# Nanobody design against dTTP/UTP pyrophosphatase from Bacteroidota

Target sequence: MKTILTNKKIILGSKSPRRQELLKGLDIDFEIRTKDVNEDFPAELPDNKVASFLAEKKATAFKEDLNQNELLITSDTTVLINNKVLNKPANKIEAISMLKMLSGNVHHVISGVCIMDHHKKVVFDDITEVHFKHLSDDEISHYIDKYQPFDKAGSYGVQEWIGYAAVYKLVGSFYTVMGLPVHKVYETLKNW

Starting nanobody (VHH), numbered sequentially along the chain: QVQLVETGGGLVQAGGSLRLSCAASGSISSIQATGWFRQAPGKEREFVATISWSGDDTYYADSVKGRFTISRDNGKNMVYLQMHSLKPEDTAIYYCAADYISGVIDDESYSYWGQGTQVTVSS

Structure prediction before any mutation:
């Protein structure tokens, strides 16, 4: 399974506990290393490219710090609805607004990945279509007050109460919605 | 707002060489990668090679690795595909493509495309 990577030290370039757990699910050893990278992107960038663009941008920031035997994985996740990118909410008012927009609607979650060593860089993404039931104002307030989803694009985590209560259909990988398309990460590592 | 124009296609005998050129113009300041794709009659368009705008990162499809070289002339906004040891299987329309993201190999991910140039390799 991991024979082509037995002499590589895998580095996850993410603070996200969700991505750490997802990568652990592949039964691989890795270290966590982070760098602060601004999340600006060009105005002309299509919305469906934001996640992979930012994943590549994060990876590039590590380029001079990677050792010869290190392989870096970076990722970014965007939530798209009605041709609009939903970022992390700045406060509760924004979080409520985002969840009202998602409520009773279909949206897309895109997770972009960059995998890089000194010799090779591959960038890809994965898209999952997410179907939400209607959420009442009380349900939205309950979720935000209890789960504090301010670190999450679109103001929610699918693995939390809102996923149990409101998500009735997924077209694509559940793990892509959580923030890492582990099936594509696995194939990319296997064929490195 | 990005324009890509391919040149250098033509007819060549198996074992021969060709060099394709792609001239980029327009609003190119945000472009981070250019690449070559090809499409044989009745087949899907397939990845051939990509190069970052800096020129530091290149990647090749397995079918062309060792035979084709992608390169860039920064001063002229030109990208080249040098093809050696050509085979009849290399016969296709070759497209230049450009994108905002370096390292992408899927054709659906490239934002801008040229009109293509025909390469025909005779046996």
């Amino acid at each position: 399974m991991k024979t082509i990577l037995t002499n590589k030290k895998i580095i996850l370039g993410s603070k996200s506990p969700r991505r750490q757990e997802l990568l652990k699910g592949l039964d691989i050893d890795f270290e966590i290393r982070t760098k602060d990278v601004n999340e600006d992107f060009p105005a002309e960038l299509p919305d469906n490219k934001v996640a992979s663009f930012l994943a590549e941008k994060k990876a590039t920031a590590f380029k001079e710090d990677l050792n010869q035997n290190e392989l870096l994985i970076t990722s970014d996740t965007t939530v798209l609805i009605n041709n609009k990118v939903l970022n992390k909410p700045a406060n509760k008012i924004e979080a409520i607004s985002m969840l009202k927009m998602l409520s009773g609607n279909v949206h897309h979650v895109i997770s972009g990945v960059c995998i890089m060593d000194h010799h090779k860089k591959v960038v890809f993404d994965d898209i999952t279509e997410v179907h939400f039931k209607h959420l009442s104002d009380d349900e939205i307030s309950h979720y935000i007050d209890k789960y504090q989803p301010f670190d999450k694009a679109g103001s929610y985590g699918v693995q939390e109460w809102i996923g149990y209560a409101a998500v009735y259909k997924l077209v694509g990988s559940f793990y892509t919605v959580m923030g890492l398309p582990v099936h594509k990460v696995y194939e990319t590592l296997k064929n490195w | 707002q990005v324009q890509l124009v391919e040149t250098g296609g033509g007819l060549v005998q198996a074992g021969g060489s060709l060099r394709l050129s792609c001239a980029a113009s327009g609003s190119i300041s945000s472009i981070q990668a250019t690449g070559w794709f090809r499409q044989a009659p009745g087949k899907e368009r397939e990845f051939v090679a990509t190069i970052s705008w800096s020129g530091d990162d290149t990647y090749y499809a397995d079918s062309v690795k060792g035979r084709f070289t992608i390169s860039r002339d920064n001063g002229k906004n030109m990208v080249y595909l040098q093809m050696h040891s050509l085979k009849p299987e290399d016969t296709a329309i070759y497209y230049c493509a450009a994108d905002y993201i370096s390292g992408v190999i899927d054709d659906e991910s490239y934002s801008y495309w040229g009109q293509g140039t025909q390469v025909t390799v005779s046996s």

All structures and binding outcomes were computed predictions, not measurements.

## Step 1: S30M, S102R, S111Y

These substitutions greatly weakened predicted affinity relative to the starting design. S30 in CDR1 had rested against target P42 and E44, hydrogen-bonding to the latter. In CDR3, S102 had hydrogen-bonded to target K121, and S111 had grazed target P46 and K49. With all three serines enlarged, no reliable binding geometry emerged.

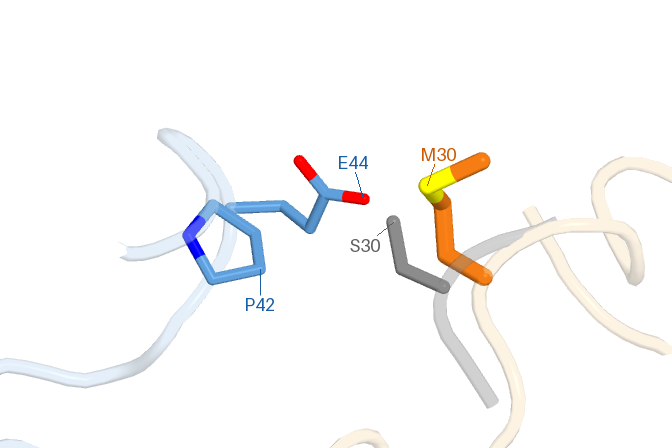
S30M near target P42 and E44, overlaid on the earlier pose, with the old side chain gray, the new one orange and target residues blue. Here and below, any dashes link polar atoms that lie close in one sampled model; a bond that most other predictions lack is treated as absent in the text.

## Step 2: D99N, S111E

The predicted change in binding was a large decrease. D99 in CDR3 had formed a salt bridge with target K49, which neutral asparagine cannot keep. The variant could not be placed reliably, so a glutamate at 111, near the same lysine, apparently offered no rescue.

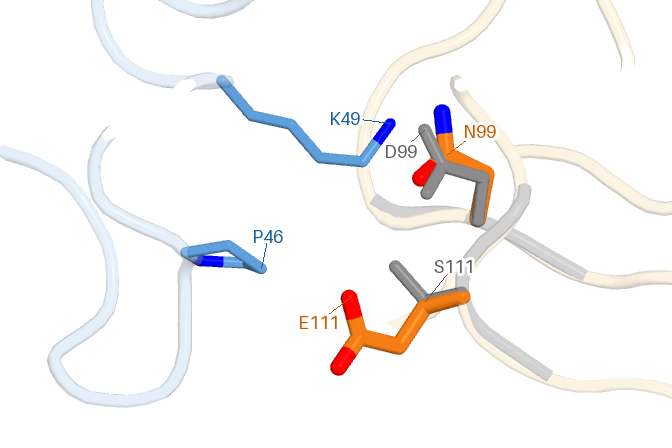
D99N and S111E overlaid on the earlier pose, with target P46 and K49.

## Step 3: S102F, S109M

This CDR3 pair was expected to strengthen the complex and became the incumbent. M109 kept the serine's backbone hydrogen bond to target K49 and added packing on target F124. F102 gave up the hydrogen bond to target K121 and only brushed E56, K121 and V123. Packing on target K49 passed from binder D99 to Y100. Methionine against an aromatic ring was a plausible source of the gain, though neither substitution was tested alone.

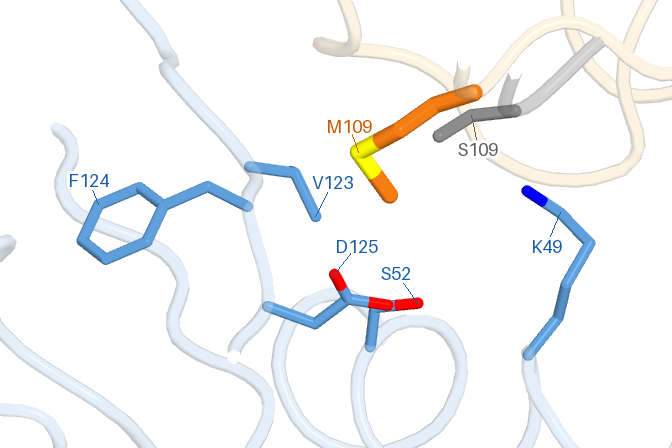
S109M with target K49, S52, V123, F124 and D125.

## Step 4: S30R, D57L

Placed in the incumbent, these substitutions appeared highly unfavorable to predicted binding. Leucine removed the charge that D57 in CDR2 had paired with target K63. Arginine at 30 could in principle have paired with target E44, but the model found no dependable arrangement for the complex.

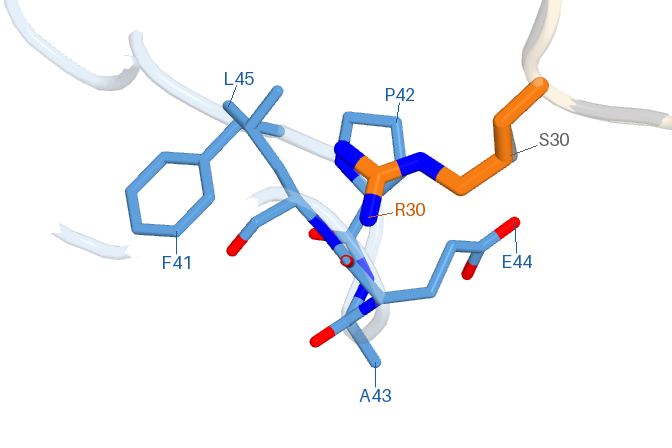
S30R overlaid on the earlier pose, beside target F41, P42, A43, E44 and L45.

## Step 5: S30I, F102S, G103I

Modelled affinity fell sharply, leaving no trustworthy pose. Isoleucine at 30 could not offer the serine's hydrogen bond to target E44, while F102S merely restored the starting residue. G103 had made a backbone hydrogen bond with target V123, and a branched side chain may have hindered that close approach.

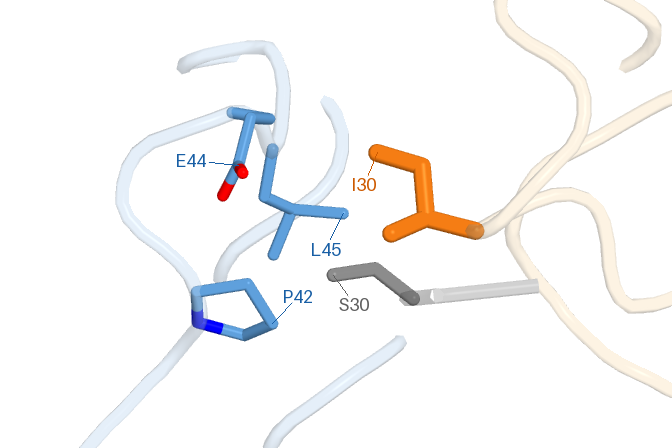
S30I with target P42, E44 and L45.

## Step 6: D57F, F102M, S111F

The computed effect was a steep drop in binding, and the variant's placement was uncertain. D57F removed the salt bridge to target K63, F102M altered a residue in only light contact, and S111F added a ring near target K49. Lost charge pairing or crowding could each have contributed.

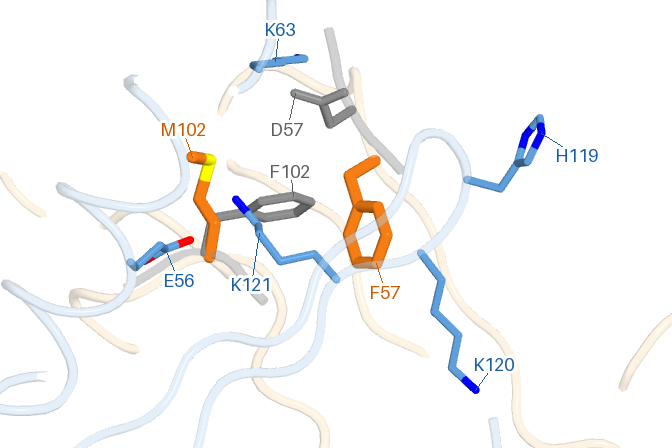
F102M and D57F with target E56, K63, H119, K120 and K121.

## Step 7: V104I, Y110M

These CDR3 substitutions were predicted to make the complex stronger and were carried forward. I104 packed on target V123 as the valine had, with a slightly larger hydrophobic side chain. M110 lightly touched target K49, where the tyrosine had made no lasting contact. Binder Y100 and I101 stopped packing on that lysine, so the contacts did not clearly explain the gain.

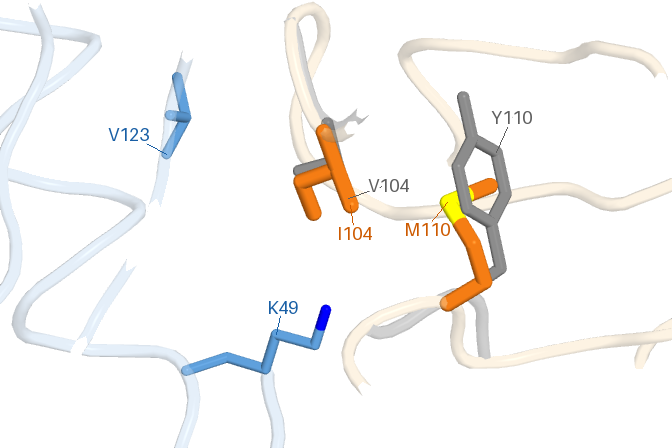
V104I and Y110M with target K49 and V123.

## Step 8: A33S, S54D, D106P

This set appeared highly favorable to predicted binding and replaced the incumbent. Positions 33 in CDR1 and 54 in CDR2 had no sustained target contact before or after. In CDR3, P106 packed on target F124, whereas the aspartate had not engaged the target.

The surrounding interface shifted too. Binder Y59 gained packing on target H119 and K121, and I104 on target K120. G103 lost its backbone hydrogen bond to target V123, and in the resulting design I104 made backbone bonds to target K121 and V123. Proline may have both covered the aromatic ring and stiffened the loop along this strand, although its contribution was not isolated.

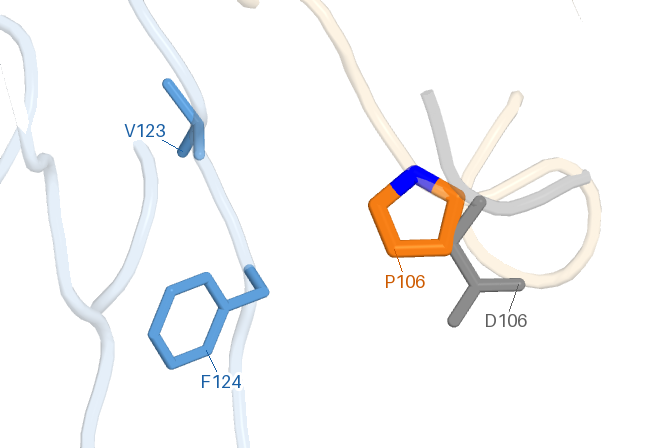
D106P with target V123 and F124.

## Step 9: G103M, I104Y, I105V

These substitutions greatly lowered predicted affinity, and no credible pose remained. I104 had packed on target K120 and V122 while its backbone paired with the strand. Its neighbors G103 and I105 had made only glancing contact. Added bulk at 103 and 104 may have disrupted that pairing.

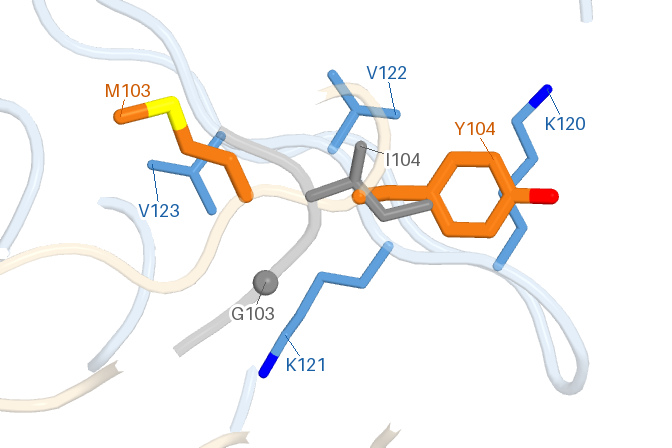
I104Y and G103M with target K120, K121, V122 and V123.

## Step 10: S29T, I105E, S111R

The predicted change was a large loss of binding, with no well-defined complex. Binder S29, I105 and S111 had only skimmed target E44, V123 and K49, respectively. The new charges may have been poorly placed, with glutamate near a hydrophobic valine and arginine near a lysine.

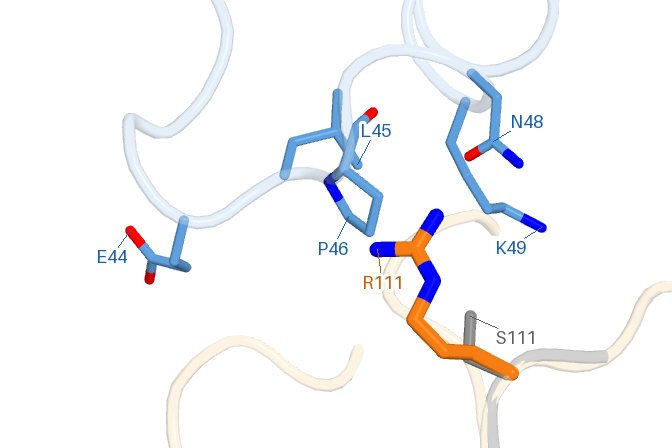
S111R overlaid on the earlier pose, with target E44, L45, P46, N48 and K49.

## Step 11: S30P, G103V

This pair was expected to weaken the complex severely. Proline removed the hydroxyl from position 30, which had hydrogen-bonded to target E44, and valine added a branched side chain near target K121 and V123. Both restrict the backbone, which might explain why the variant could not be docked with confidence.

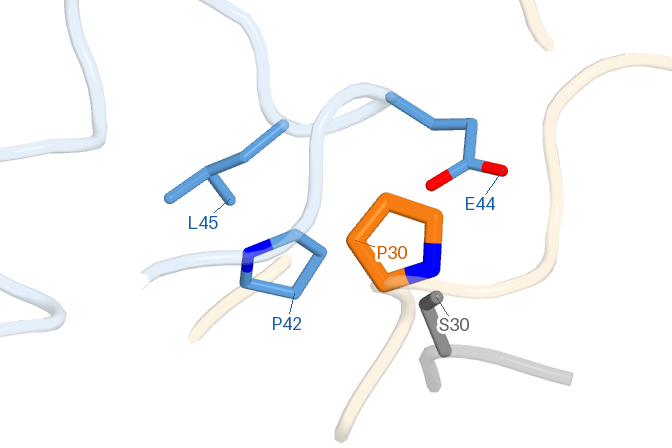
S30P with target P42, E44 and L45.

## Step 12: Y100L, G103E, I104T

In the incumbent, these changes appeared very unfavorable to modelled binding and yielded no reliable pose. Leucine replaced the ring that Y100 had laid on target L45 and P46, and threonine made position 104 smaller and more polar. Glutamate at 103 evidently did not compensate, despite the nearby target K121.

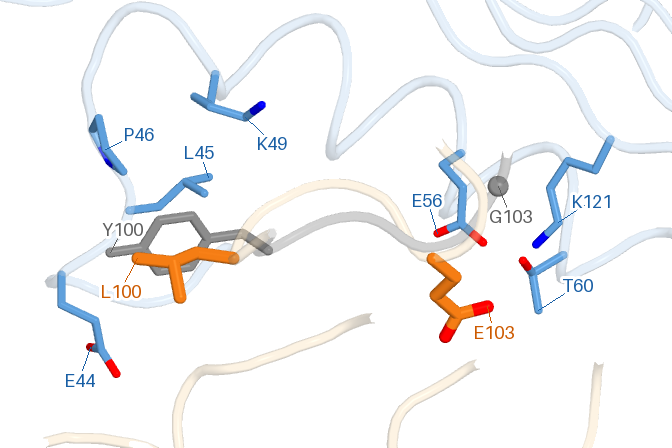
Y100L and G103E overlaid on the earlier pose, with target E44, L45, P46, K49, E56, T60 and K121.

## Step 13: Y100W, G103Y, I104M

Predicted affinity dropped steeply, and the binding geometry was unresolved. Position 100, beside target L45 and P46, stayed aromatic, and 104, beside target V122, stayed hydrophobic. Suspicion therefore fell on the loss of G103, though changes in shape at the other two sites could also have mattered.

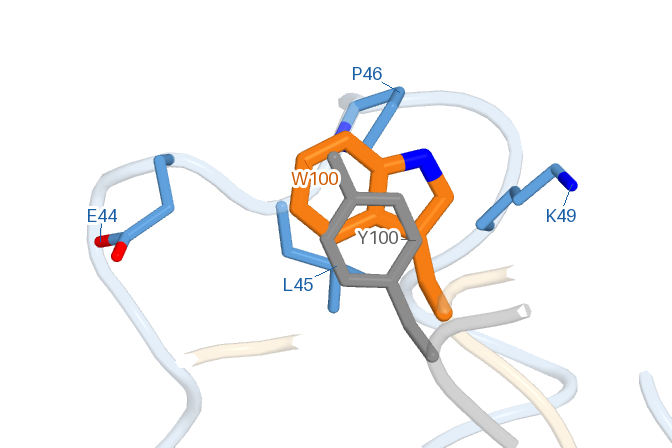
Y100W with target E44, L45, P46 and K49.

## Step 14: Y59F, I104A, I105M

The computed effect on binding was a decrease, though the complex held together. F59 in CDR2 kept the tyrosine's packing on target H119, K120 and K121. A104 retained the backbone bonds and contact with target V122 but lost packing on K120. New packing by binder M105 and M109 on target V123, and by Y100 on target K49, did not make up the difference. The shorter side chain at 104 was a plausible cause.

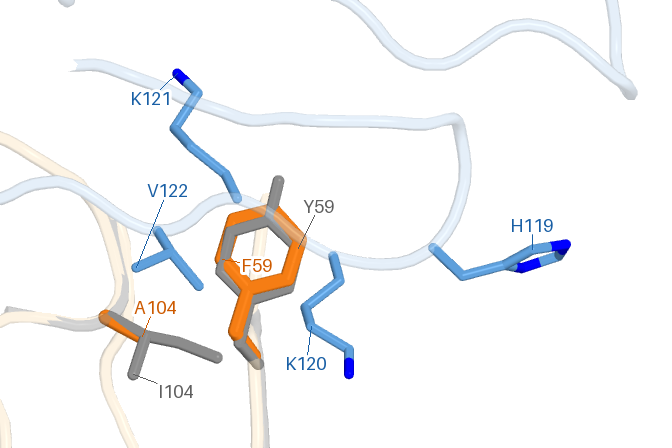
I104A and Y59F with target H119, K120, K121 and V122.

## Step 15: S30G, D57E

These substitutions were expected to leave the complex about as strong as before, and the incumbent was kept. E57 preserved the salt bridge to target K63. G30 lost the hydrogen bond to target E44 and only grazed it, but binder S29 formed one instead. The serine at 30 thus seemed dispensable when a neighbor could take over.

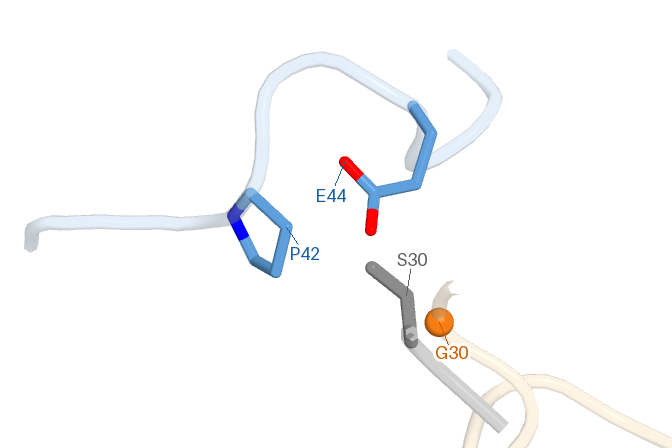
S30G with target P42 and E44.

## Best design and what the target favors

The best design came from step 8 and was predicted to bind far better than the start. It carried A33S, S54D, S102F, V104I, D106P, S109M and Y110M.

Final sequence: QVQLVETGGGLVQAGGSLRLSCAASGSISSIQSTGWFRQAPGKEREFVATISWDGDDTYYADSVKGRFTISRDNGKNMVYLQMHSLKPEDTAIYYCAADYIFGIIPDEMMSYWGQGTQVTVSS

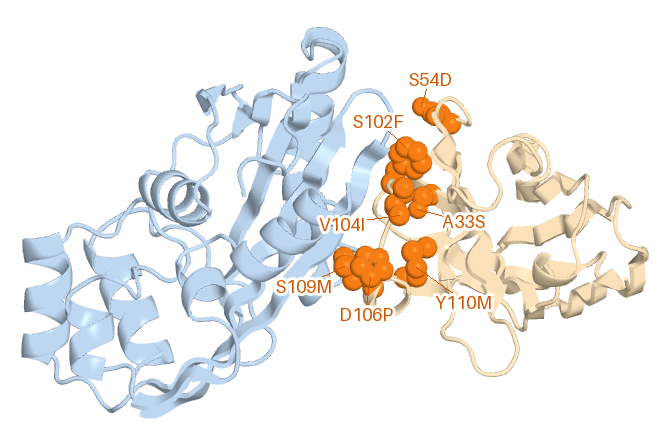
The final complex, with the target pale blue, the binder pale orange and side chains that differ from the start as orange spheres.

The predictions favor a hydrophobic CDR3 laid along the target's K120–D125 strand. Isoleucine at binder 104 packed on target K120 and V122 while its backbone paired with K121 and V123. Binder P106 and M109 covered target F124, with M109 also reaching D125 and bonding through its backbone to K49. Binder I101 bridged target V123 and the helix residues S52, F53 and E56. Aromatic rings suited binder 59, against target H119–K121, and binder 100, against target L45 and P46.

Around that core, the predictions favor aspartate at binder 99 for target K49, either acidic residue at binder 57 for target K63, and a small residue at binder 30, with a hydrogen-bond donor at 29 or 30 for target E44.

They argue against replacing G103, enlarging S30 or S111, neutralizing D57 or D99, and shrinking I104. These changes always came with others, so each is a caution inferred from combined substitutions.